A glutamate sat in the middle of our site, a charged residue on a helix that also offered a binder alanines and leucines. The target was a DUF6950 domain-containing protein from Brevundimonas, and the binder was a nanobody. Every structure and every effect on binding here came from a model's prediction and assessment of the interface, with nothing measured.

This was the target: MLDAFLETMAATPFVDGESDCALTLADWVMVATGFPDPASHLRGRYSTALQRERLVRAKGGLHAVVAECALLAGLRPASQPARGDVGTLRMGRQVLAGICTGQRWAVKSSRGVDVFFPDSVIFAWRVPHG

And this was the starting nanobody: QVQLVESGGGLVQAGGSLRLSCAASGRTDGINLMGWFRQAPGKEREFVAVVHFVLDTEDYAHSVKGRFTISRDNAKNTVYLQMNSLKPEDTAVYYCAVLKIISPESYTEYWGQGTQVTVSS

This is the structural model for those sequences.
Amino acid sequence: MLDAFLETMAATPFVDGESDCALTLADWVMVATGFPDPASHLRGRYSTALQRERLVRAKGGLHAVVAECALLAGLRPASQPARGDVGTLRMGRQVLAGICTGQRWAVKSSRGVDVFFPDSVIFAWRVPHG
Amino acid sequence: QVQLVESGGGLVQAGGSLRLSCAASGRTDGINLMGWFRQAPGKEREFVAVVHFVLDTEDYAHSVKGRFTISRDNAKNTVYLQMNSLKPEDTAVYYCAVLKIISPESYTEYWGQGTQVTVSS
């Protein structure tokens, strides 16, 4: 399931407000759980990087945006991230939203998917999947 | 640091209505989201309805859309859930919840004790 999703993620163009780093996590949660879109309040609300940055800042940062979506999706905290879990990551001065692949984390980027070891995991949520 | 007080639950016949309220008190600055979740016996807790404070919009679970309405009293940090056309499937403990942002990298969830809603046929 996750491998097939990651292939789709890599093949999907990065589009602010449709398929970006935060909304891709919501897509994975929908696929894995079958529940309604936890980010429906965000889709279509922005279409440029500047608009995204303003919305994210107004909500208190990317971590806050992801935490809202996780709560709406009923996800529980994951103290030890496992394959398929979603989370917020620190890389340098950046906060990123990603999906755990086991040892590394997949993040949606303008060129597809970047997979790496983050500097730290800020927070992770368990995504149940079969 | 945030206390949540729910009220308005009870027993009602199918087709009836109830109105739940939840008041937040204490350190209520930084509330991003406030709303209702429910848990029926033997099931996982599920989303029902929320107010997004920053966006000032509402969102609903598909199963309650058109029947339930959430509203907000900005002055009192209180949300209300008007539940109309109640069905036996709506029987659950209803929990008020708040998501509060502490810092750009930290948040806290606060949950009420829950109020029972029972819908009889």
């Amino acid at each position: 399931m996750l491998d097939a999703f990651l292939e789709t993620m890599a093949a999907t163009p990065f589009v602010d407000g449709e398929s970006d780093c935060a909304l891709t996590l919501a897509d994975w949660v929908m696929v894995a759980t079958g529940f309604p879109d936890p980010a429906s309040h965000l889709r279509g609300r922005y279409s440029t990087a500047l608009q995204r940055e303003r919305l994210v800042r107004a909500k208190g940062g990317l971590h806050a945006v992801v935490a809202e979506c996780a709560l709406l999706a009923g996800l529980r905290p994951a103290s030890q991230p496992a394959r398929g879990d979603v989370g917020t990551l620190r890389m340098g001065r950046q906060v990123l939203a990603g999906i755990c692949t086991g040892q590394r984390w997949a993040v949606k980027s303008s060129r597809g998917v970047d997979v790496f070891f983050p500097d730290s995991v800020i927070f992770a949520w368990r995504v149940p999947h079969g | 640091q945030v206390q949540l007080v729910e009220s308005g639950g009870g027993l009602v016949q199918a087709g009836g209505s109830l109105r739940l309220s939840c008041a937040a008190s204490g350190r209520t600055d930084g509330i991003n989201l406030m709303g209702w979740f429910r848990q029926a016996p033997g099931k996982e807790r599920e989303f029902v309805a929320v107010v997004h404070f920053v966006l000032d919009t509402e969102d609903y679970a598909h199963s309650v859309k058109g029947r339930f309405t959430i509203s907000r009293d900005n002055a009192k940090n209180t949300v209300y859930l008007q539940m109309n056309s109640l069905k036996p499937e709506d029987t659950a403990v209803y929990y008020c919840a708040v998501l509060k942002i502490i810092s750009p990298e930290s948040y806290t969830e606060y949950w009420g004790q829950g109020t029972q809603v029972t819908v009889s046929s």

I number each chain sequentially, without an antibody scheme. That glutamate was target E68, and the leucines were L71 and L72. The binder covered this stretch with L33 from CDR1, V50 from CDR2, L99 from CDR3 and aromatic framework residues. To one side, CDR2 met target S40, H41 and K59; to the other, binder E105 formed a salt bridge with target R90.

The first round made the swap Y107F in CDR3, and predicted binding improved. The tyrosine had rested against target H63, A67, F123 and W125, with a hydrogen bond to W125. Phenylalanine kept those neighbours and gave up the bond, while binder E105 gained a backbone hydrogen bond to target H63. Apparently the hydroxyl was dispensable. This became the running best.

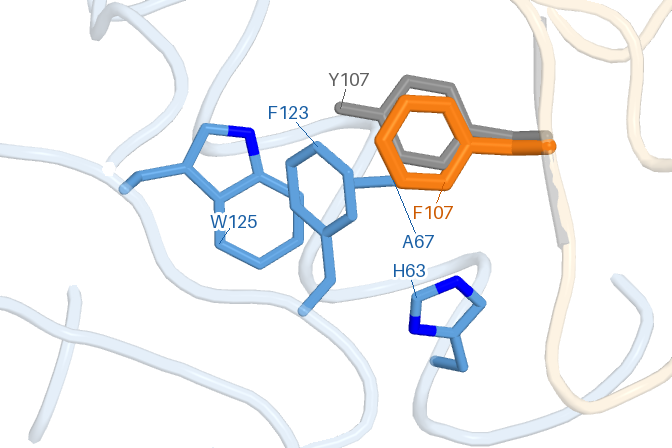
Y107F is shown with the old side chain in gray, the new one in orange, and target H63, A67, F123 and W125 in blue. Here and below, any dashes link polar atoms that lie close in one sampled model; some don't hold up in repeat predictions, and the text doesn't count them.

Round two paired V50N with L55R in CDR2, and the design ranked far lower. Binder V50 had touched target L72, and binder L55 had touched target H41 and K59; now the model could not place the nanobody reliably. An amide against leucine or a positive charge near lysine could each have been costly, but we cannot separate them. Both swaps were dropped.

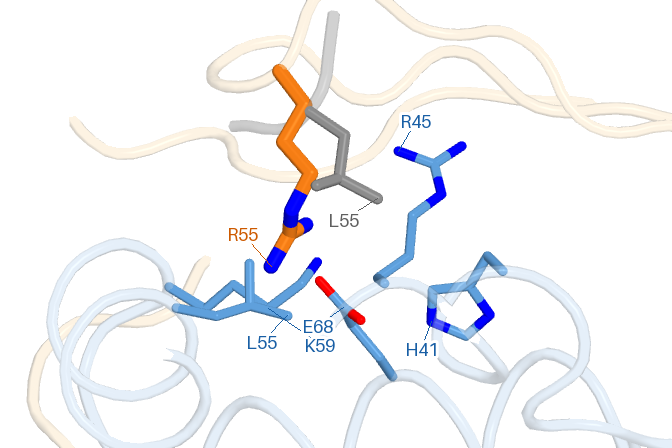
Binder L55R is laid onto the earlier pose, beside target H41, R45, L55, K59 and E68.

Round three tried V50I, which was predicted to weaken binding. Isoleucine still met target L72, as valine had, but binder L33 lost its contact with that leucine. Perhaps even one extra carbon disturbed the fit of the neighbours. Valine stayed.

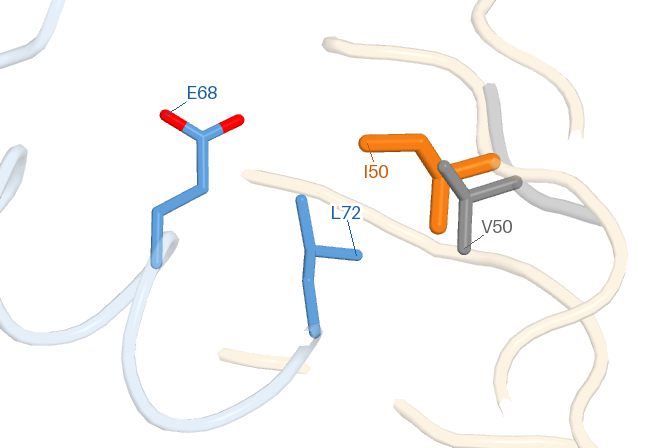
V50I is shown with target E68 and L72.

In round four, F107T made the nanobody more likely to bind, by the model. The ring's contacts with target H63, F123 and W125 disappeared, and threonine settled against A64 and A67. Binder E105 lost its backbone bond to target H63, while binder L99 picked up target L71. My reading is that a short side chain let CDR3 sit more comfortably on the helix, where the alanines protruded very little. T107 went into the running best.

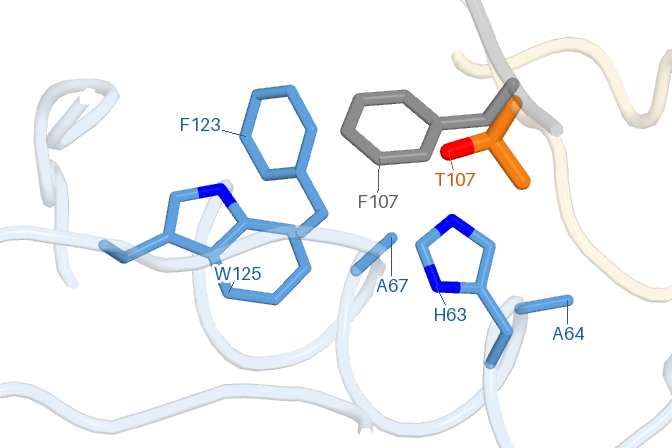
F107T is shown with target H63, A64, A67, F123 and W125.

Round five, H52L in CDR2, left predicted binding about the same. Histidine had leaned on target H41 and hydrogen-bonded to E68; leucine lay against both, without the bond. Elsewhere, binder L33 reached target L71, binder F37 reached target L72, and binder T107 hydrogen-bonded to target H63. Those gains may have offset the loss, and the running best did not change.

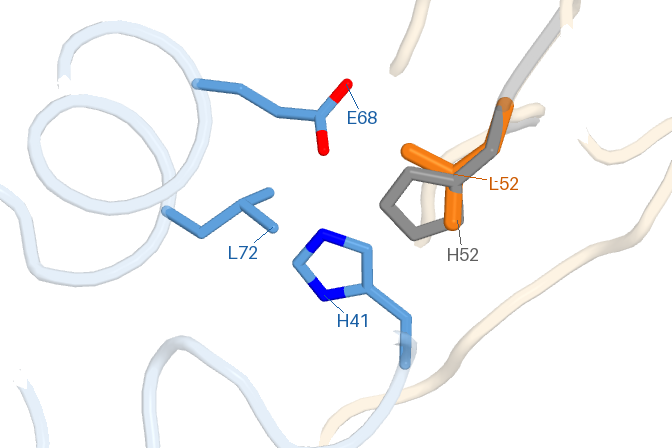
H52L is shown with target H41, E68 and L72.

With S106N in round six, predicted binding was reduced. This CDR3 serine had only grazed target H63, and asparagine found no lasting partner on the target. The contacts did not explain the drop. Serine was retained.

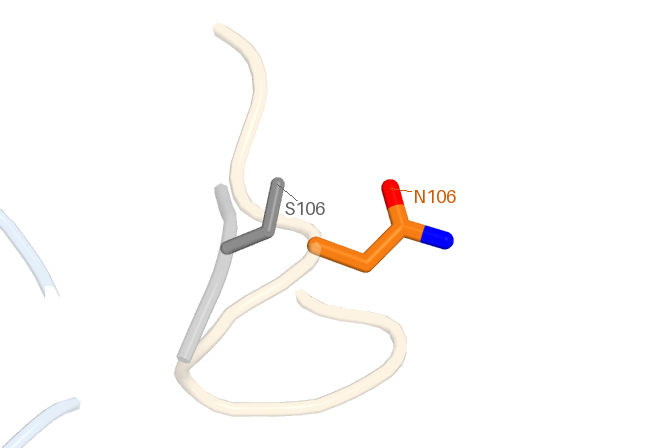
S106N is shown with the old binder laid onto the new pose and no target residue near enough to draw.

Round seven brought T107W, and the design ranked far lower. In place of threonine's seat on target A64 and A67, tryptophan reached H63, A67, F123 and W125, just as the earlier rings had. Meanwhile binder L99 lost target A67, and binder E109 lost target L71. The bulky ring plausibly pushed the rest of CDR3 out of position, which would fit the preference for phenylalanine over tyrosine, and for threonine over both. The running best kept T107.

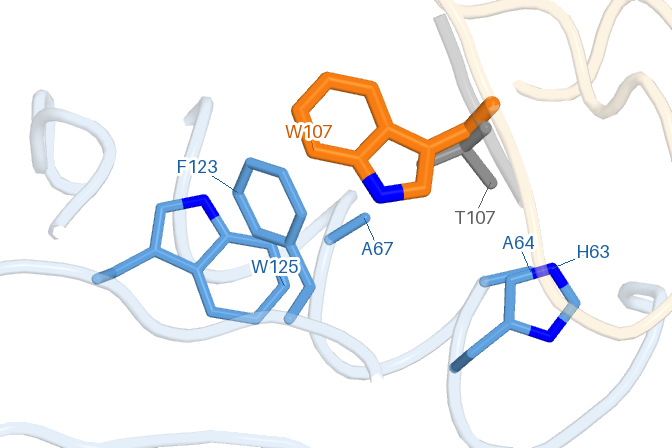
T107W is shown with target H63, A64, A67, F123 and W125.

Round eight's swap, L33H in CDR1, was predicted to weaken binding greatly. Leucine had lain against target E68 and L72, and with histidine no trustworthy arrangement of the complex emerged. A flat, polar ring was probably a poor substitute for a branched hydrocarbon beside the target's leucine. The swap was discarded.

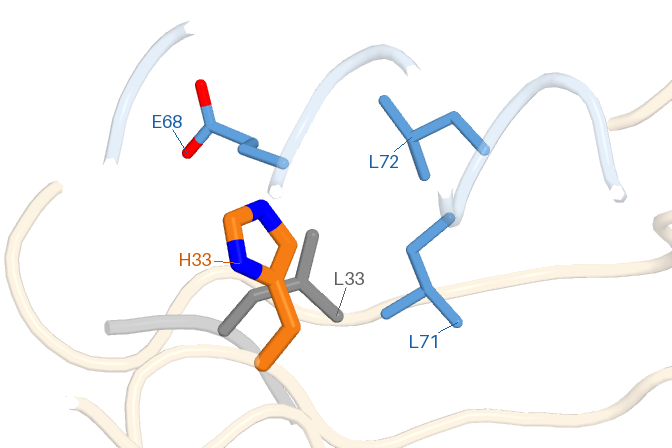
L33H is shown with target E68, L71 and L72.

In round nine, L99N in CDR3 made the design far less likely to bind, by the model. The leucine had spanned target A67, E68 and L71, whereas the variant's placement was uncertain. Asparagine is not much smaller than leucine, so I suspect polarity: an amide pays to leave water, and alanine and leucine side chains offer no hydrogen bonds in return. L99 remained.

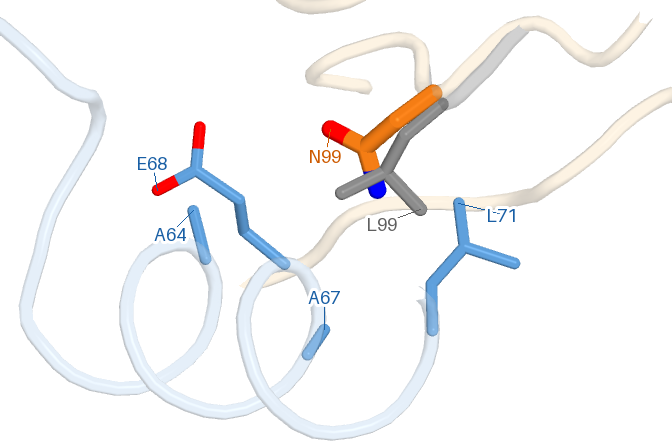
L99N is laid onto the earlier pose, beside target A64, A67, E68 and L71.

Round ten combined L33Y and L99D, and predicted binding was sharply reduced. These binder leucines had together covered target A67, E68, L71 and L72, and without them the model found no convincing complex. Tyrosine may have been too bulky, and aspartate would have brought negative charge close to target E68. Neither swap was tried alone, so neither can take the blame, and neither was kept.

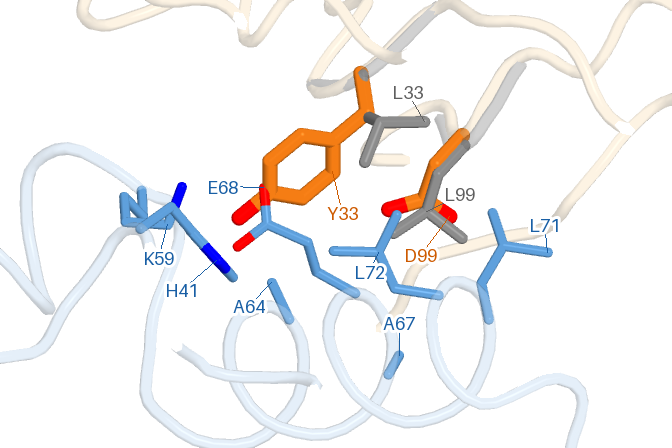
L99D and L33Y are laid onto the earlier pose, beside target H41, K59, A64, A67, E68, L71 and L72.

Round eleven, V54D in CDR2, ranked about level with the running best. Aspartate preserved valine's contacts with target A58 and K59 and added a salt bridge to K59, but it also sat near the like charge of target E68. Attraction and repulsion may have cancelled. The neighbours shifted too, with binder F37 gaining target L72 as binder L33 lost it. The swap was not carried forward.

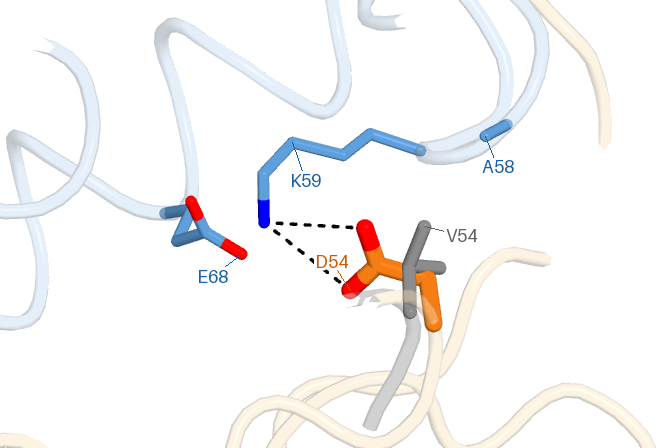
V54D is shown with target A58, K59 and E68.

After T57L in round twelve, predicted binding was essentially unchanged. Threonine and leucine alike only brushed target R45, so the added hydrocarbon in CDR2 seemed to have little to cover. Binder T107 gained contact with target H63, and binder D59 lost its hydrogen bond to target S40. The running best stood.

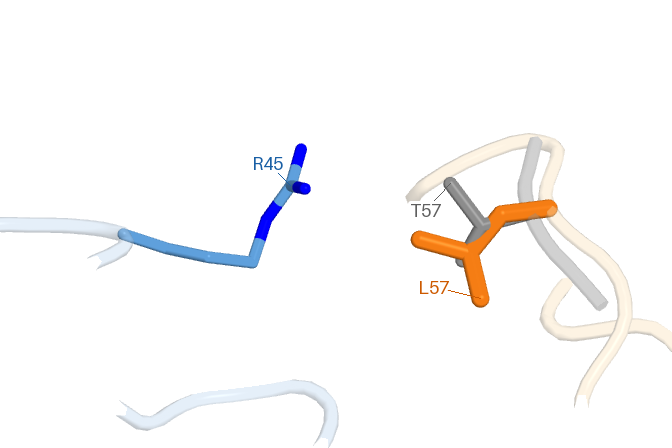
T57L is shown with target R45.

Round thirteen joined N32L with H52L, and the pair was predicted to strengthen binding. In CDR1, N32 had hydrogen-bonded to the backbone of target K59; leucine instead nestled against K59 and A64. Binder L52 again traded a hydrogen bond to target E68 for packing, while keeping H41. Binder L33 gained target L71, and binder I101 moved from target A64 to G60.

Remember that H52L alone had made little difference to this same running best. That pointed to N32L, though it may have needed L52 alongside it. Lysine and glutamate carry hydrocarbon stems beneath their charges, and those stems could have suited the leucines. Both swaps entered the running best.

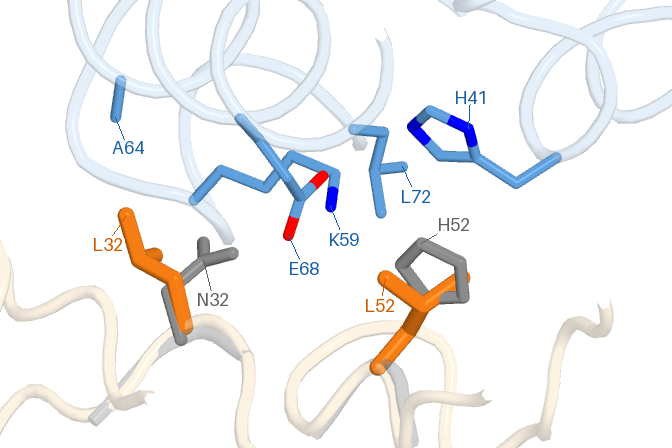
H52L and N32L are shown with target H41, K59, A64, E68 and L72.

Round fourteen's K100R ranked about the same. Neither lysine nor arginine engaged the target consistently from this CDR3 position, and the charge was conserved, so presumably the interface felt little difference. Lysine stayed.

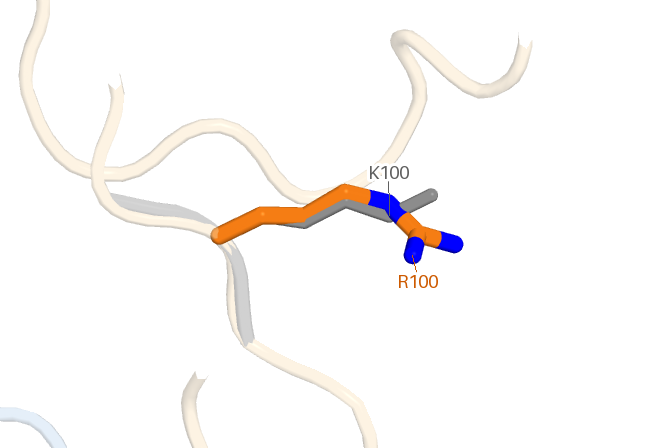
K100R is shown with no target residue near enough to draw.

In round fifteen, T108E left the nanobody about as likely to bind, by the model. Although next to T107 in CDR3, neither the threonine nor the glutamate held a contact with the target, so the new charge apparently had no partner there. The swap was set aside.

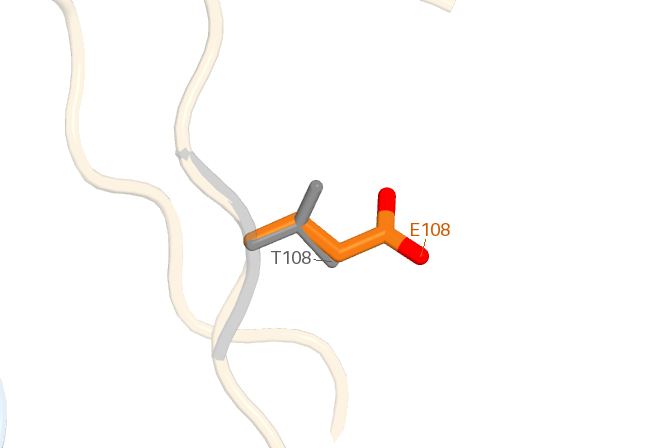
T108E is shown with no target residue in drawing range.

So the overall best came from round thirteen. It carried N32L, H52L and Y107T, ranked far higher than the start, and had a confidently predicted interface.

This was its sequence: QVQLVESGGGLVQAGGSLRLSCAASGRTDGILLMGWFRQAPGKEREFVAVVLFVLDTEDYAHSVKGRFTISRDNAKNTVYLQMNSLKPEDTAVYYCAVLKIISPESTTEYWGQGTQVTVSS

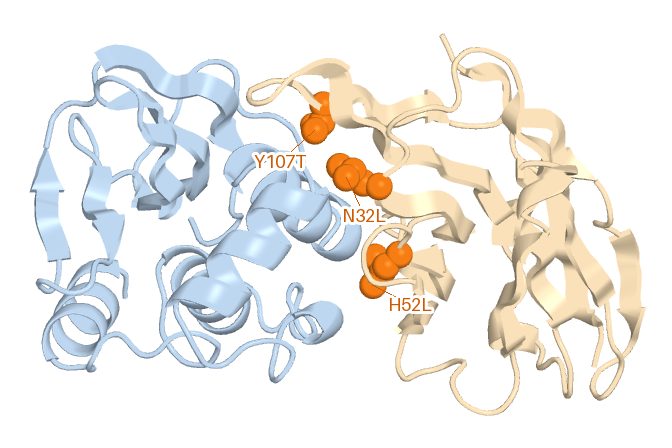
The whole final complex is shown with the target in pale blue, the binder in pale orange, and side chains that differ from the start as orange spheres.

What, then, did this target want? The predictions favored a largely hydrophobic cover over its helix at A67, E68, L71 and L72. On the binder, that meant leucines at 33 and 99 and valine at 50, backed by framework F37, F47 and W111. They also favored leucines at binder 32 and 52 together, reaching target K59, A64, H41 and E68, and a compact threonine at binder 107 against the target's alanines. Around that core, binder E44 and E105 formed salt bridges with target R76 and R90, and binder D59 hydrogen-bonded to target S40, though no swap tested those positions.

The things to avoid, by the same predictions, were polar replacements at binder 33 and 99, extra bulk at 50, a large ring at 107 and asparagine at 106. A charge at binder 54 brought no net gain, and neither did the swaps at 57, 100 and 108, where the side chains hardly met the target.